Researcher: The target is a protein from Coscinodiscophyceae that contains a plastid lipid-associated protein/fibrillin conserved domain. What is its binding site like?

Modeller: It is mostly strands, with neighbouring loops and a little helix, and it offers aromatic and aliphatic side chains alongside polar and charged ones. All structures and effects on binding here come from a prediction model, not from laboratory measurement.

Researcher: The target sequence is: MMKGTTQIATLTLTGVAQAFSPVQSVPETSPSTALGAFSLKFPEVSFPGIQDGKRKSLKKKILTLAAETKRGLTATVEQKAEMQELFADLEQLNPTRNPLRTDKPSVNGDWSLDYTTSDSILGKGGFERIGPIVQTIDTTTLSAKNSEVVRYGVIDVPRSVTAELSPVDGKFTDVKFKRFTFWDNIGFDAPEMKFRGALDVTYLDDEVRLTRGDKGNIFVLTRME

The starting minibinder, 63 residues long, is: DREEIEELRRAFLDAFRRSMTPEQIRLMREIAREFGYDFEDDDDLYDFFFAAWVPDPLGYYFG

Backbone model:
Amino acid sequence: MMKGTTQIATLTLTGVAQAFSPVQSVPETSPSTALGAFSLKFPEVSFPGIQDGKRKSLKKKILTLAAETKRGLTATVEQKAEMQELFADLEQLNPTRNPLRTDKPSVNGDWSLDYTTSDSILGKGGFERIGPIVQTIDTTTLSAKNSEVVRYGVIDVPRSVTAELSPVDGKFTDVKFKRFTFWDNIGFDAPEMKFRGALDVTYLDDEVRLTRGDKGNIFVLTRME
Amino acid sequence: DREEIEELRRAFLDAFRRSMTPEQIRLMREIAREFGYDFEDDDDLYDFFFAAWVPDPLGYYFG
Repeated sequence: MMKGTTQIATLTLTGVAQAFSPVQSVPETSPSTALGAFSLKFPEVSFPGIQDGKRKSLKKKILTLAAETKRGLTATVEQKAEMQELFADLEQLNPTRNPLRTDKPSVNGDWSLDYTTSDSILGKGGFERIGPIVQTIDTTTLSAKNSEVVRYGVIDVPRSVTAELSPVDGKFTDVKFKRFTFWDNIGFDAPEMKFRGALDVTYLDDEVRLTRGDKGNIFVLTRME
Repeated sequence: DREEIEELRRAFLDAFRRSMTPEQIRLMREIAREFGYDFEDDDDLYDFFFAAWVPDPLGYYFG
């Protein structure tokens, strides 16, 4: 019953060969019986080709659902729940666990926001966002910029905010907002002490970044170039 | 949270008072009228646009 009675679970973490895929449970290593819970489960990290296929499949489902829901704006309760599950599933396959320590260039560049649970970012009940919502990250200067265009009736108004990034560990960064710009000529410095956020990179590969914010929101971003 | 939004509002309104051109004010009045508002005080016009910008200004979506 309890796993305490299960004798030995053996993890095989090498991605040397695909030959171990389905039968591996194979247990001449890792048991449990009866499984279908036998040790024949496919560990998420044991076979790189299998994980690559899982990542590709999950990313396709996530990005399809993101587009179908217009970045989340039209998502039903059921679609939000589906995205939460897909998001968490992809996080478990994260190939880059500490990008700010081991692979800073992979975080740099322009990122398009493809999905979020944040109603205010989506503009629910308000004005439409036109074109991409972009987050630009520069780990050399430890800075970021969020930018968008909002349609106010007959005019489109660019809006942006710049921020300083203060990495706390290899994936988590404190964010201090610095300057807001509205339209081309209206700008003001962020009031001190109050305009802080967080950026927790929970998945990163060449195409997609998943992050969690300090207000419990989730974010799916794709590299723009 | 409410104090944070009020602090942001004051900064926003100050920036608008300093920087809005007559043409930008005219365009903002046209937009407000499309929503049924005909503000006489420029500060009320700026508040209308601040409210459309809040509750989560662009700067809070770092996730």

What does L58D do?

Modeller: Binder Leu58, in the loop after helix 3, lies against target Arg159 and Val161. The change is computed to be neutral, so the starting design remains the current lead. The pose shifts, the aspartate only grazes target Lys215, and binder Gly59 gains a backbone hydrogen bond to target Ser120, which may offset the lost packing.

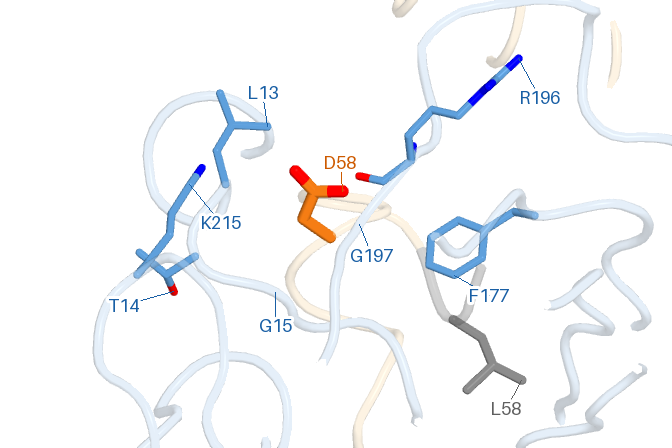
L58D with the earlier binder overlaid on the new pose, the old side chain gray, the new one orange, and target residues including Phe177, Arg196 and Lys215 blue. These views use one predicted model apiece and draw its polar contacts as dashes; some don't hold up in repeat predictions, and the text doesn't count them.

Researcher: What about D56S/F62L?

Modeller: Binder Asp56, in helix 3, touches target Ser120, while the binder's loop residue Phe62 meets target Gln135 and Asn146. The pair comes out level in the prediction and is not kept. In a shifted pose, Ser56 brushes target Ser120, Ile121 and Arg129, and Leu62 finds no steady partner. The contacts don't explain why this costs nothing.

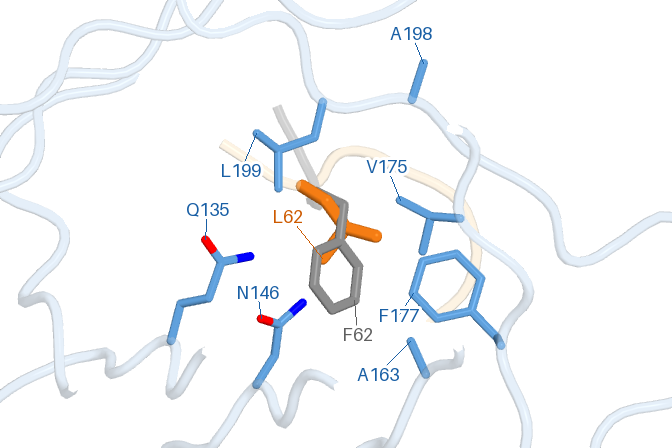
F62L, with target Gln135, Asn146, Val175 and Phe177.

Researcher: And I31V?

Modeller: Binder Ile31, in helix 2, rests on target Tyr152 and Ile155. Valine is predicted to boost binding, and this design becomes the current lead. It keeps those partners, and binder Glu30 now reaches target Val154. The shorter side chain may let the helix settle closer.

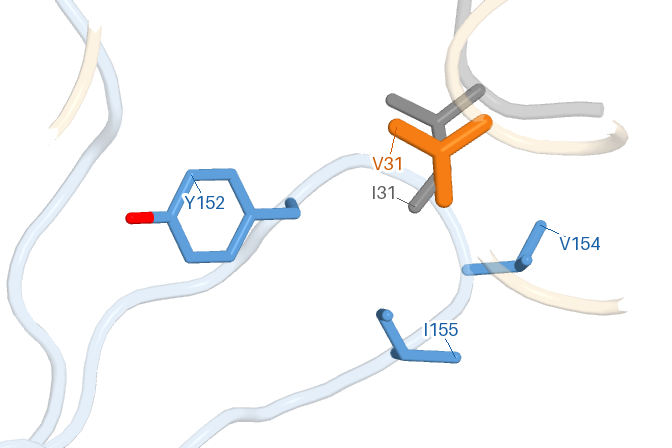
I31V, with target Tyr152, Val154 and Ile155.

Researcher: How does D56L fare?

Modeller: It replaces the binder aspartate beside target Ser120. Predicted binding is about the same, so Asp56 stays. The leucine leans on target Glu148 instead, apparently an even trade.

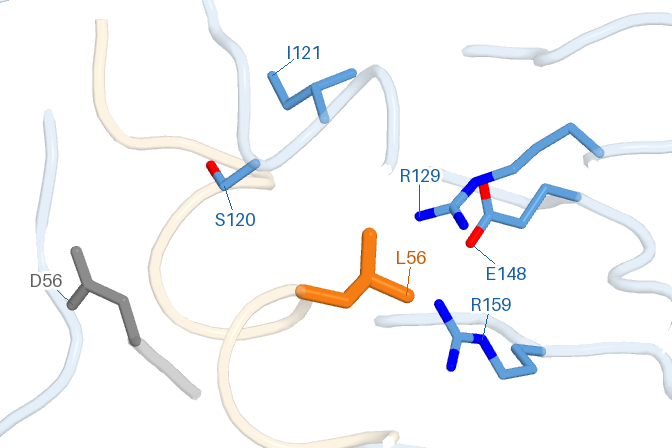
L’s side chain in D56L, with the earlier binder overlaid and target Ser120, Arg129, Glu148 and Arg159 drawn.

Researcher: What happens with Y61I?

Modeller: In the current lead, the binder's loop residue Tyr61 contacts target Asn146, Val161, Thr162, Ala163, Val175 and Phe177, and hydrogen-bonds to the Ala163 backbone. By the model, the variant is about as likely to bind, and it is set aside. The pose moves, leaving isoleucine in faint contact with target Ile121 and Phe219. The tyrosine's network seems dispensable.

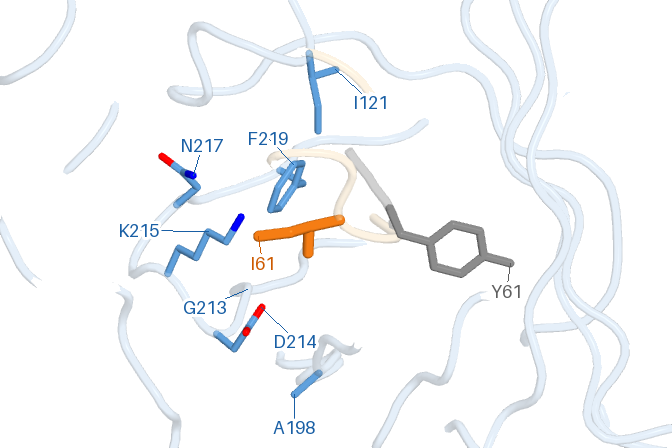
Y61I, with target Ile121, Asp214, Asn217 and Phe219.

Researcher: And Y61A?

Modeller: This removes the same tyrosine from the target's strands. It also comes out level in the prediction and is not kept. Alanine only skims target residues such as Phe177, Leu199 and Phe219. However, binder Pro57, Leu58 and Phe62 gain contacts with target Phe180, Phe195 and Asn146, respectively, so the neighbours may compensate.

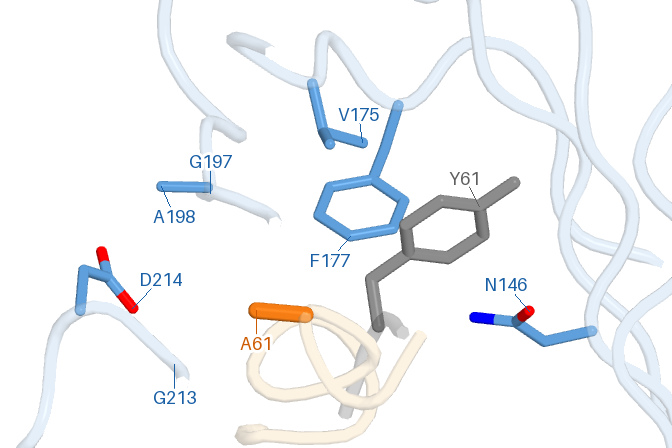
Y61A, with target Asn146, Phe177, Gly197 and Asp214.

Researcher: What does P57V do?

Modeller: Binder Pro57, at the end of helix 3, hardly reaches target Phe177. The change is computed to be strongly favorable and joins the current lead. The pose shifts, and valine sits against target Phe180 and Phe195. Binder Asp56 gains a salt bridge to target Arg129, binder Ser19 a hydrogen bond to the target's Asn185 backbone, and binder Met20 a contact with target Trp183. Binder Leu27 and Tyr61 leave target Trp183 and Val161, respectively. Valine probably suits the nonpolar rings, and it restores a backbone NH that may help the helix.

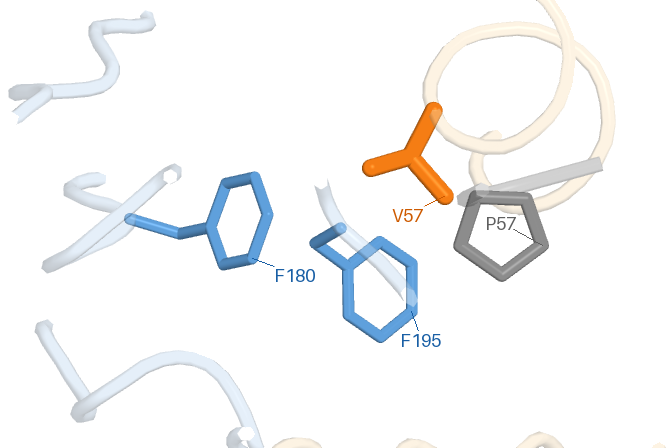
P57V with the earlier binder overlaid, beside target Phe180 and Phe195.

Researcher: What about M20A/Y61N?

Modeller: Binder Met20, in the loop after helix 1, lies on target Trp183 and Ile186, while binder Tyr61 now only grazes target Ile121, Asp214 and Phe219. The pair comes out ahead in the prediction, and both changes are carried forward. Ala20 just brushes Ile186, whereas Asn61 hydrogen-bonds to target Asp214 and Asn217 and rests on Phe219. The backbones of binder Leu58 and Phe62 gain hydrogen bonds to target Ser120 and Asn146, respectively. Binder Ser19 loses its bond to the Asn185 backbone, and binder Gly63 its bonds to target Arg209 and Thr211. A small amide plausibly suits this polar patch, but neither change can be credited alone.

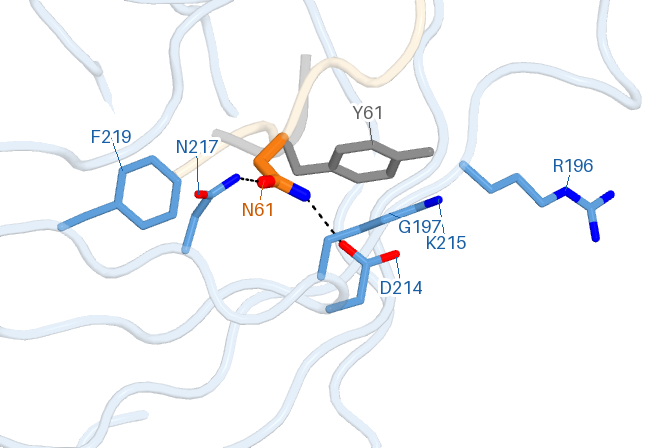
Y61N, with target Asp214, Asn217 and Phe219.

Researcher: How does E7L do?

Modeller: Binder Glu7, in helix 1, sits against target Pro191. The step is computed to be neutral, so glutamate stays. Leucine makes only glancing contact with the proline, and binder Leu58 loses its backbone bond to target Ser120. Extra hydrophobic surface seems to find little use here.

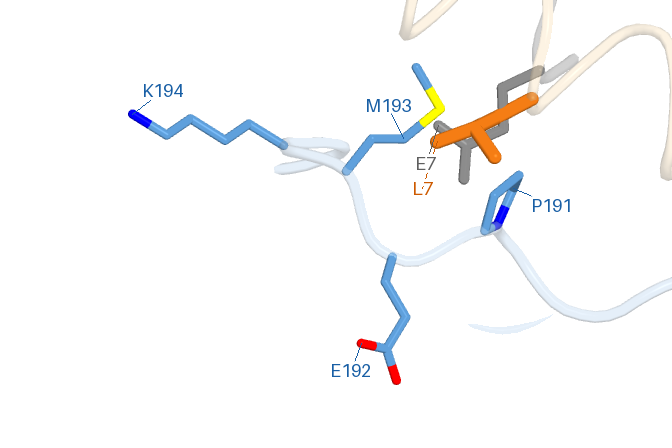
E7L, with target Pro191, Glu192, Met193 and Lys194.

Researcher: And W53M?

Modeller: Binder Trp53, in helix 3, nestles among target Arg159, Phe180, Phe182 and Phe188. Methionine is predicted to diminish binding sharply, so tryptophan stays. In a shifted pose, methionine touches target Tyr152 and Phe182. Binder Asp56 and Leu58 gain packing against target Arg159 and Phe195, respectively, but hydrogen bonds vanish from binder Pro55 and Leu58 to target Ser120, and from binder Tyr60 to target Asn146. A thin, flexible chain probably cannot span this aromatic cluster as the broad indole ring does.

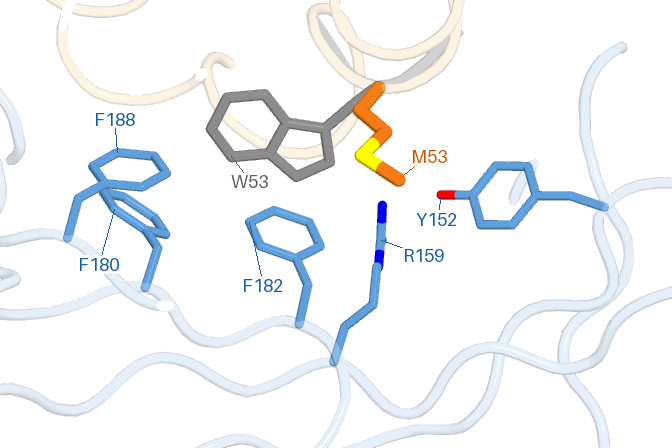
W53M, with target Tyr152, Arg159, Phe180, Phe182 and Phe188.

Researcher: What happens with E7A?

Modeller: This trims the binder glutamate that meets target Pro191. The variant ties with the current lead in the prediction and is not adopted. Alanine still contacts the proline, though the pose moves and binder Leu58 loses its bond to target Ser120. With leucine also tolerated, the charge here appears unimportant.

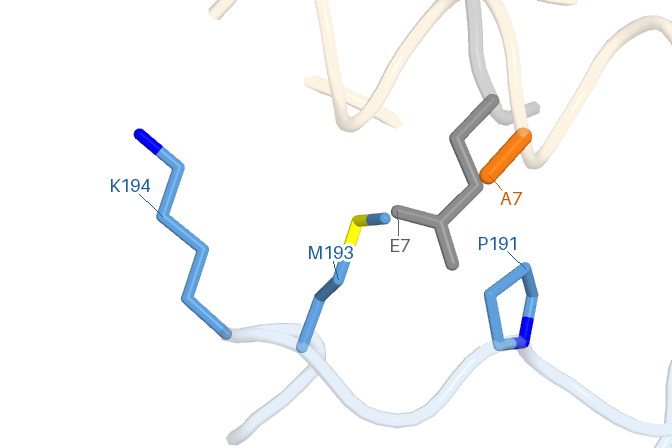
E7A, with target Pro191, Met193 and Lys194.

Researcher: What about E30F/L58M?

Modeller: Binder Glu30, in helix 2, touches target Val154, and binder Leu58 bonds through its backbone to target Ser120. By the model, binding is about as likely as before, and neither change is kept. Phe30 stays on Val154, Met58 only skims Ser120, and binder Trp53 loses contact with target Arg159. The new ring finds no further partner, which may be why nothing is gained.

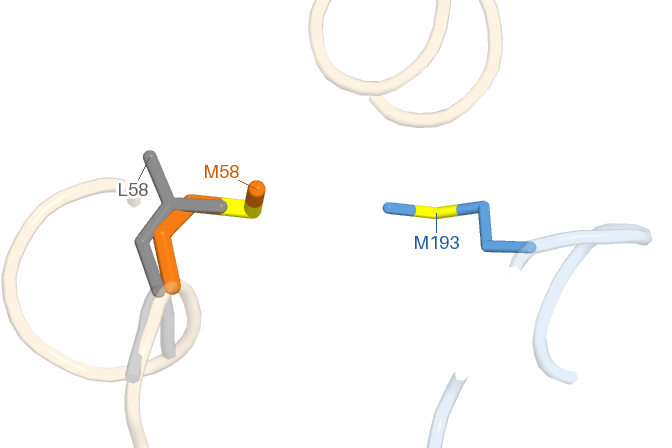
L58M, with target Met193.

Researcher: And Y60L?

Modeller: The binder's loop residue Tyr60 lies against target Ile121, Val161 and Phe177 and hydrogen-bonds to target Asn146. Predicted binding holds steady, so tyrosine stays. Leucine contacts target Phe177 and Phe180, and binder Gly63 regains backbone bonds to target Arg209 and Thr211. That may balance the losses: binder Leu58's bond to target Ser120, and binder Phe62's bond to Asn146 and contact with Val161.

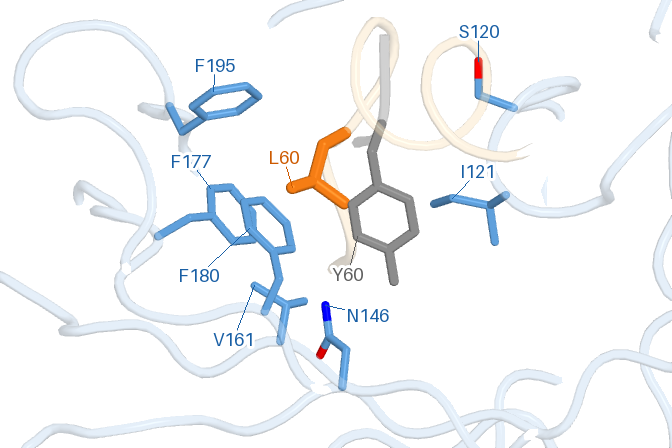
Y60L, with target Ile121, Asn146, Val161, Phe177 and Phe180.

Researcher: What does A20R do?

Modeller: Binder Ala20 is in light contact with target Ile186. Arginine comes out behind in the prediction and is dropped. It touches Ile186 just as lightly, so its own contacts don't explain the result. Binder Leu27, Asp56 and Tyr60 gain packing, but binder Ser19 leaves Ile186, and binder Pro55 and Leu58 lose their backbone bonds to target Ser120. The cost may be indirect.

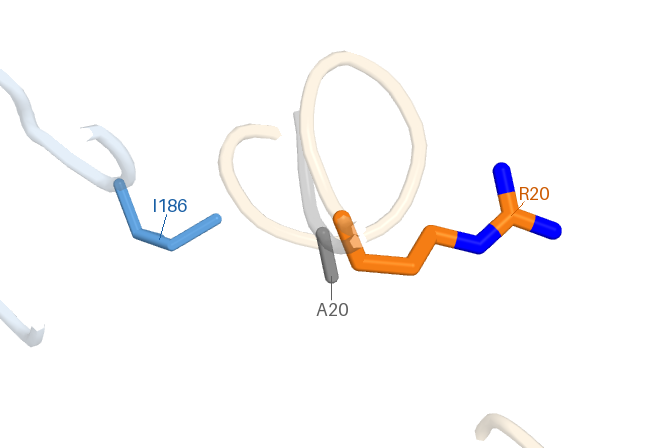
A20R, with target Ile186.

Researcher: How does W53S fare?

Modeller: It takes the binder's indole away from target Arg159, Phe180, Phe182 and Phe188. The variant is less likely to bind, by the model, and the current lead stands. Serine hydrogen-bonds to target Tyr152, which binder Ala52 now also touches. Among other rearrangements, binder Asn61 and Phe62 lose bonds to target Asn217 and Gln135, respectively. Lost aromatic packing is again the likely cause, though size alone cannot explain why serine costs less than methionine.

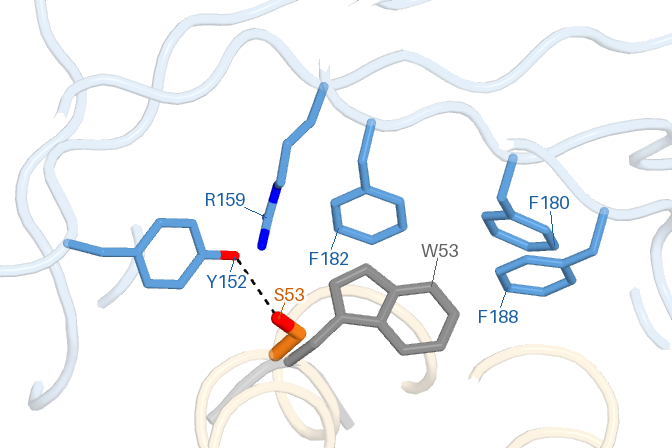
W53S, with target Tyr152, Arg159, Phe180, Phe182 and Phe188.

Researcher: And V57D?

Modeller: Binder Val57 rests on target Phe180 and Phe195. The change is computed to be unfavorable, so valine stays. Aspartate leaves those rings and only grazes target Lys215. Binder Leu58 picks up Phe195, but binder Asp56 loses its salt bridges to target Arg129 and Arg159, and binder Pro55 its bond to target Ser120. A carboxylate is probably too costly to bury against nonpolar rings.

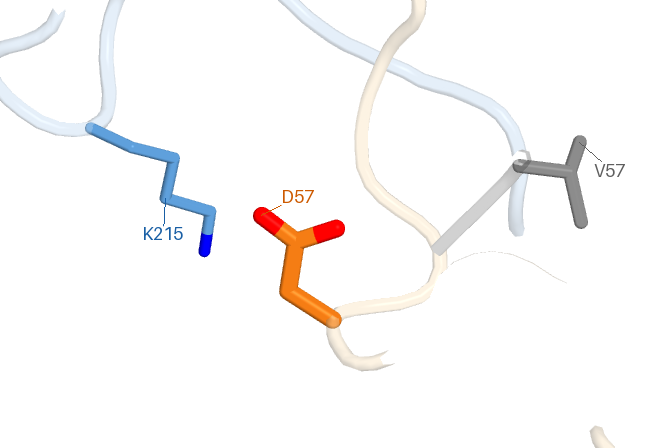
V57D with the earlier binder overlaid, near target Lys215.

Researcher: Which design is best overall?

Modeller: The one carrying M20A/I31V/P57V/Y61N, which comes out far ahead of the start in the prediction and has a confidently modelled interface. Its sequence is: DREEIEELRRAFLDAFRRSATPEQIRLMREVAREFGYDFEDDDDLYDFFFAAWVPDVLGYNFG

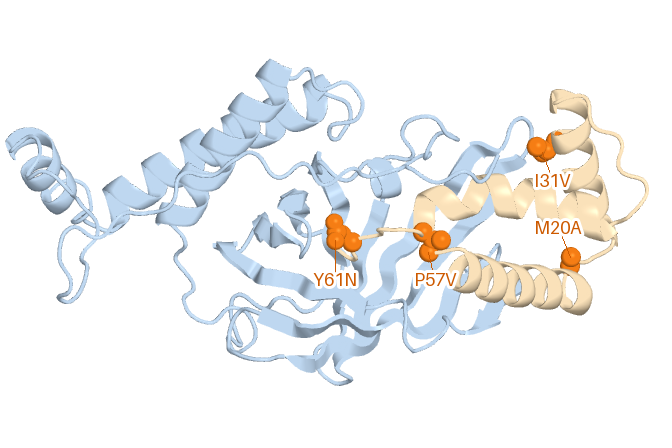
The whole final complex, with the target pale blue, the binder pale orange, and side chains that differ from the start as orange spheres.

Researcher: So what does this target want from a binder?

Modeller: The predictions favor nonpolar cover for its phenylalanines. On the binder, that means tryptophan at 53, spanning target Phe180, Phe182 and Phe188, and valine at 57, against target Phe180 and Phe195. Binder Leu8, Phe12 and Phe16 extend that cover in the model, although no step varies them. At binder position 31, valine is favored over isoleucine beside target Tyr152 and Ile155.

Around this core, the favored design pairs binder Asp56 with target Arg129 and Arg159, and binder Asn61 with target Asp214 and Asn217, though the asparagine's predicted benefit is seen only together with Ala20. Binder Tyr60 and Phe62 lie along the target's strands, while positions 7, 30, 58 and 60 tolerate the replacements tried. The predictions argue against methionine or serine at 53, proline or aspartate at 57, and arginine at 20.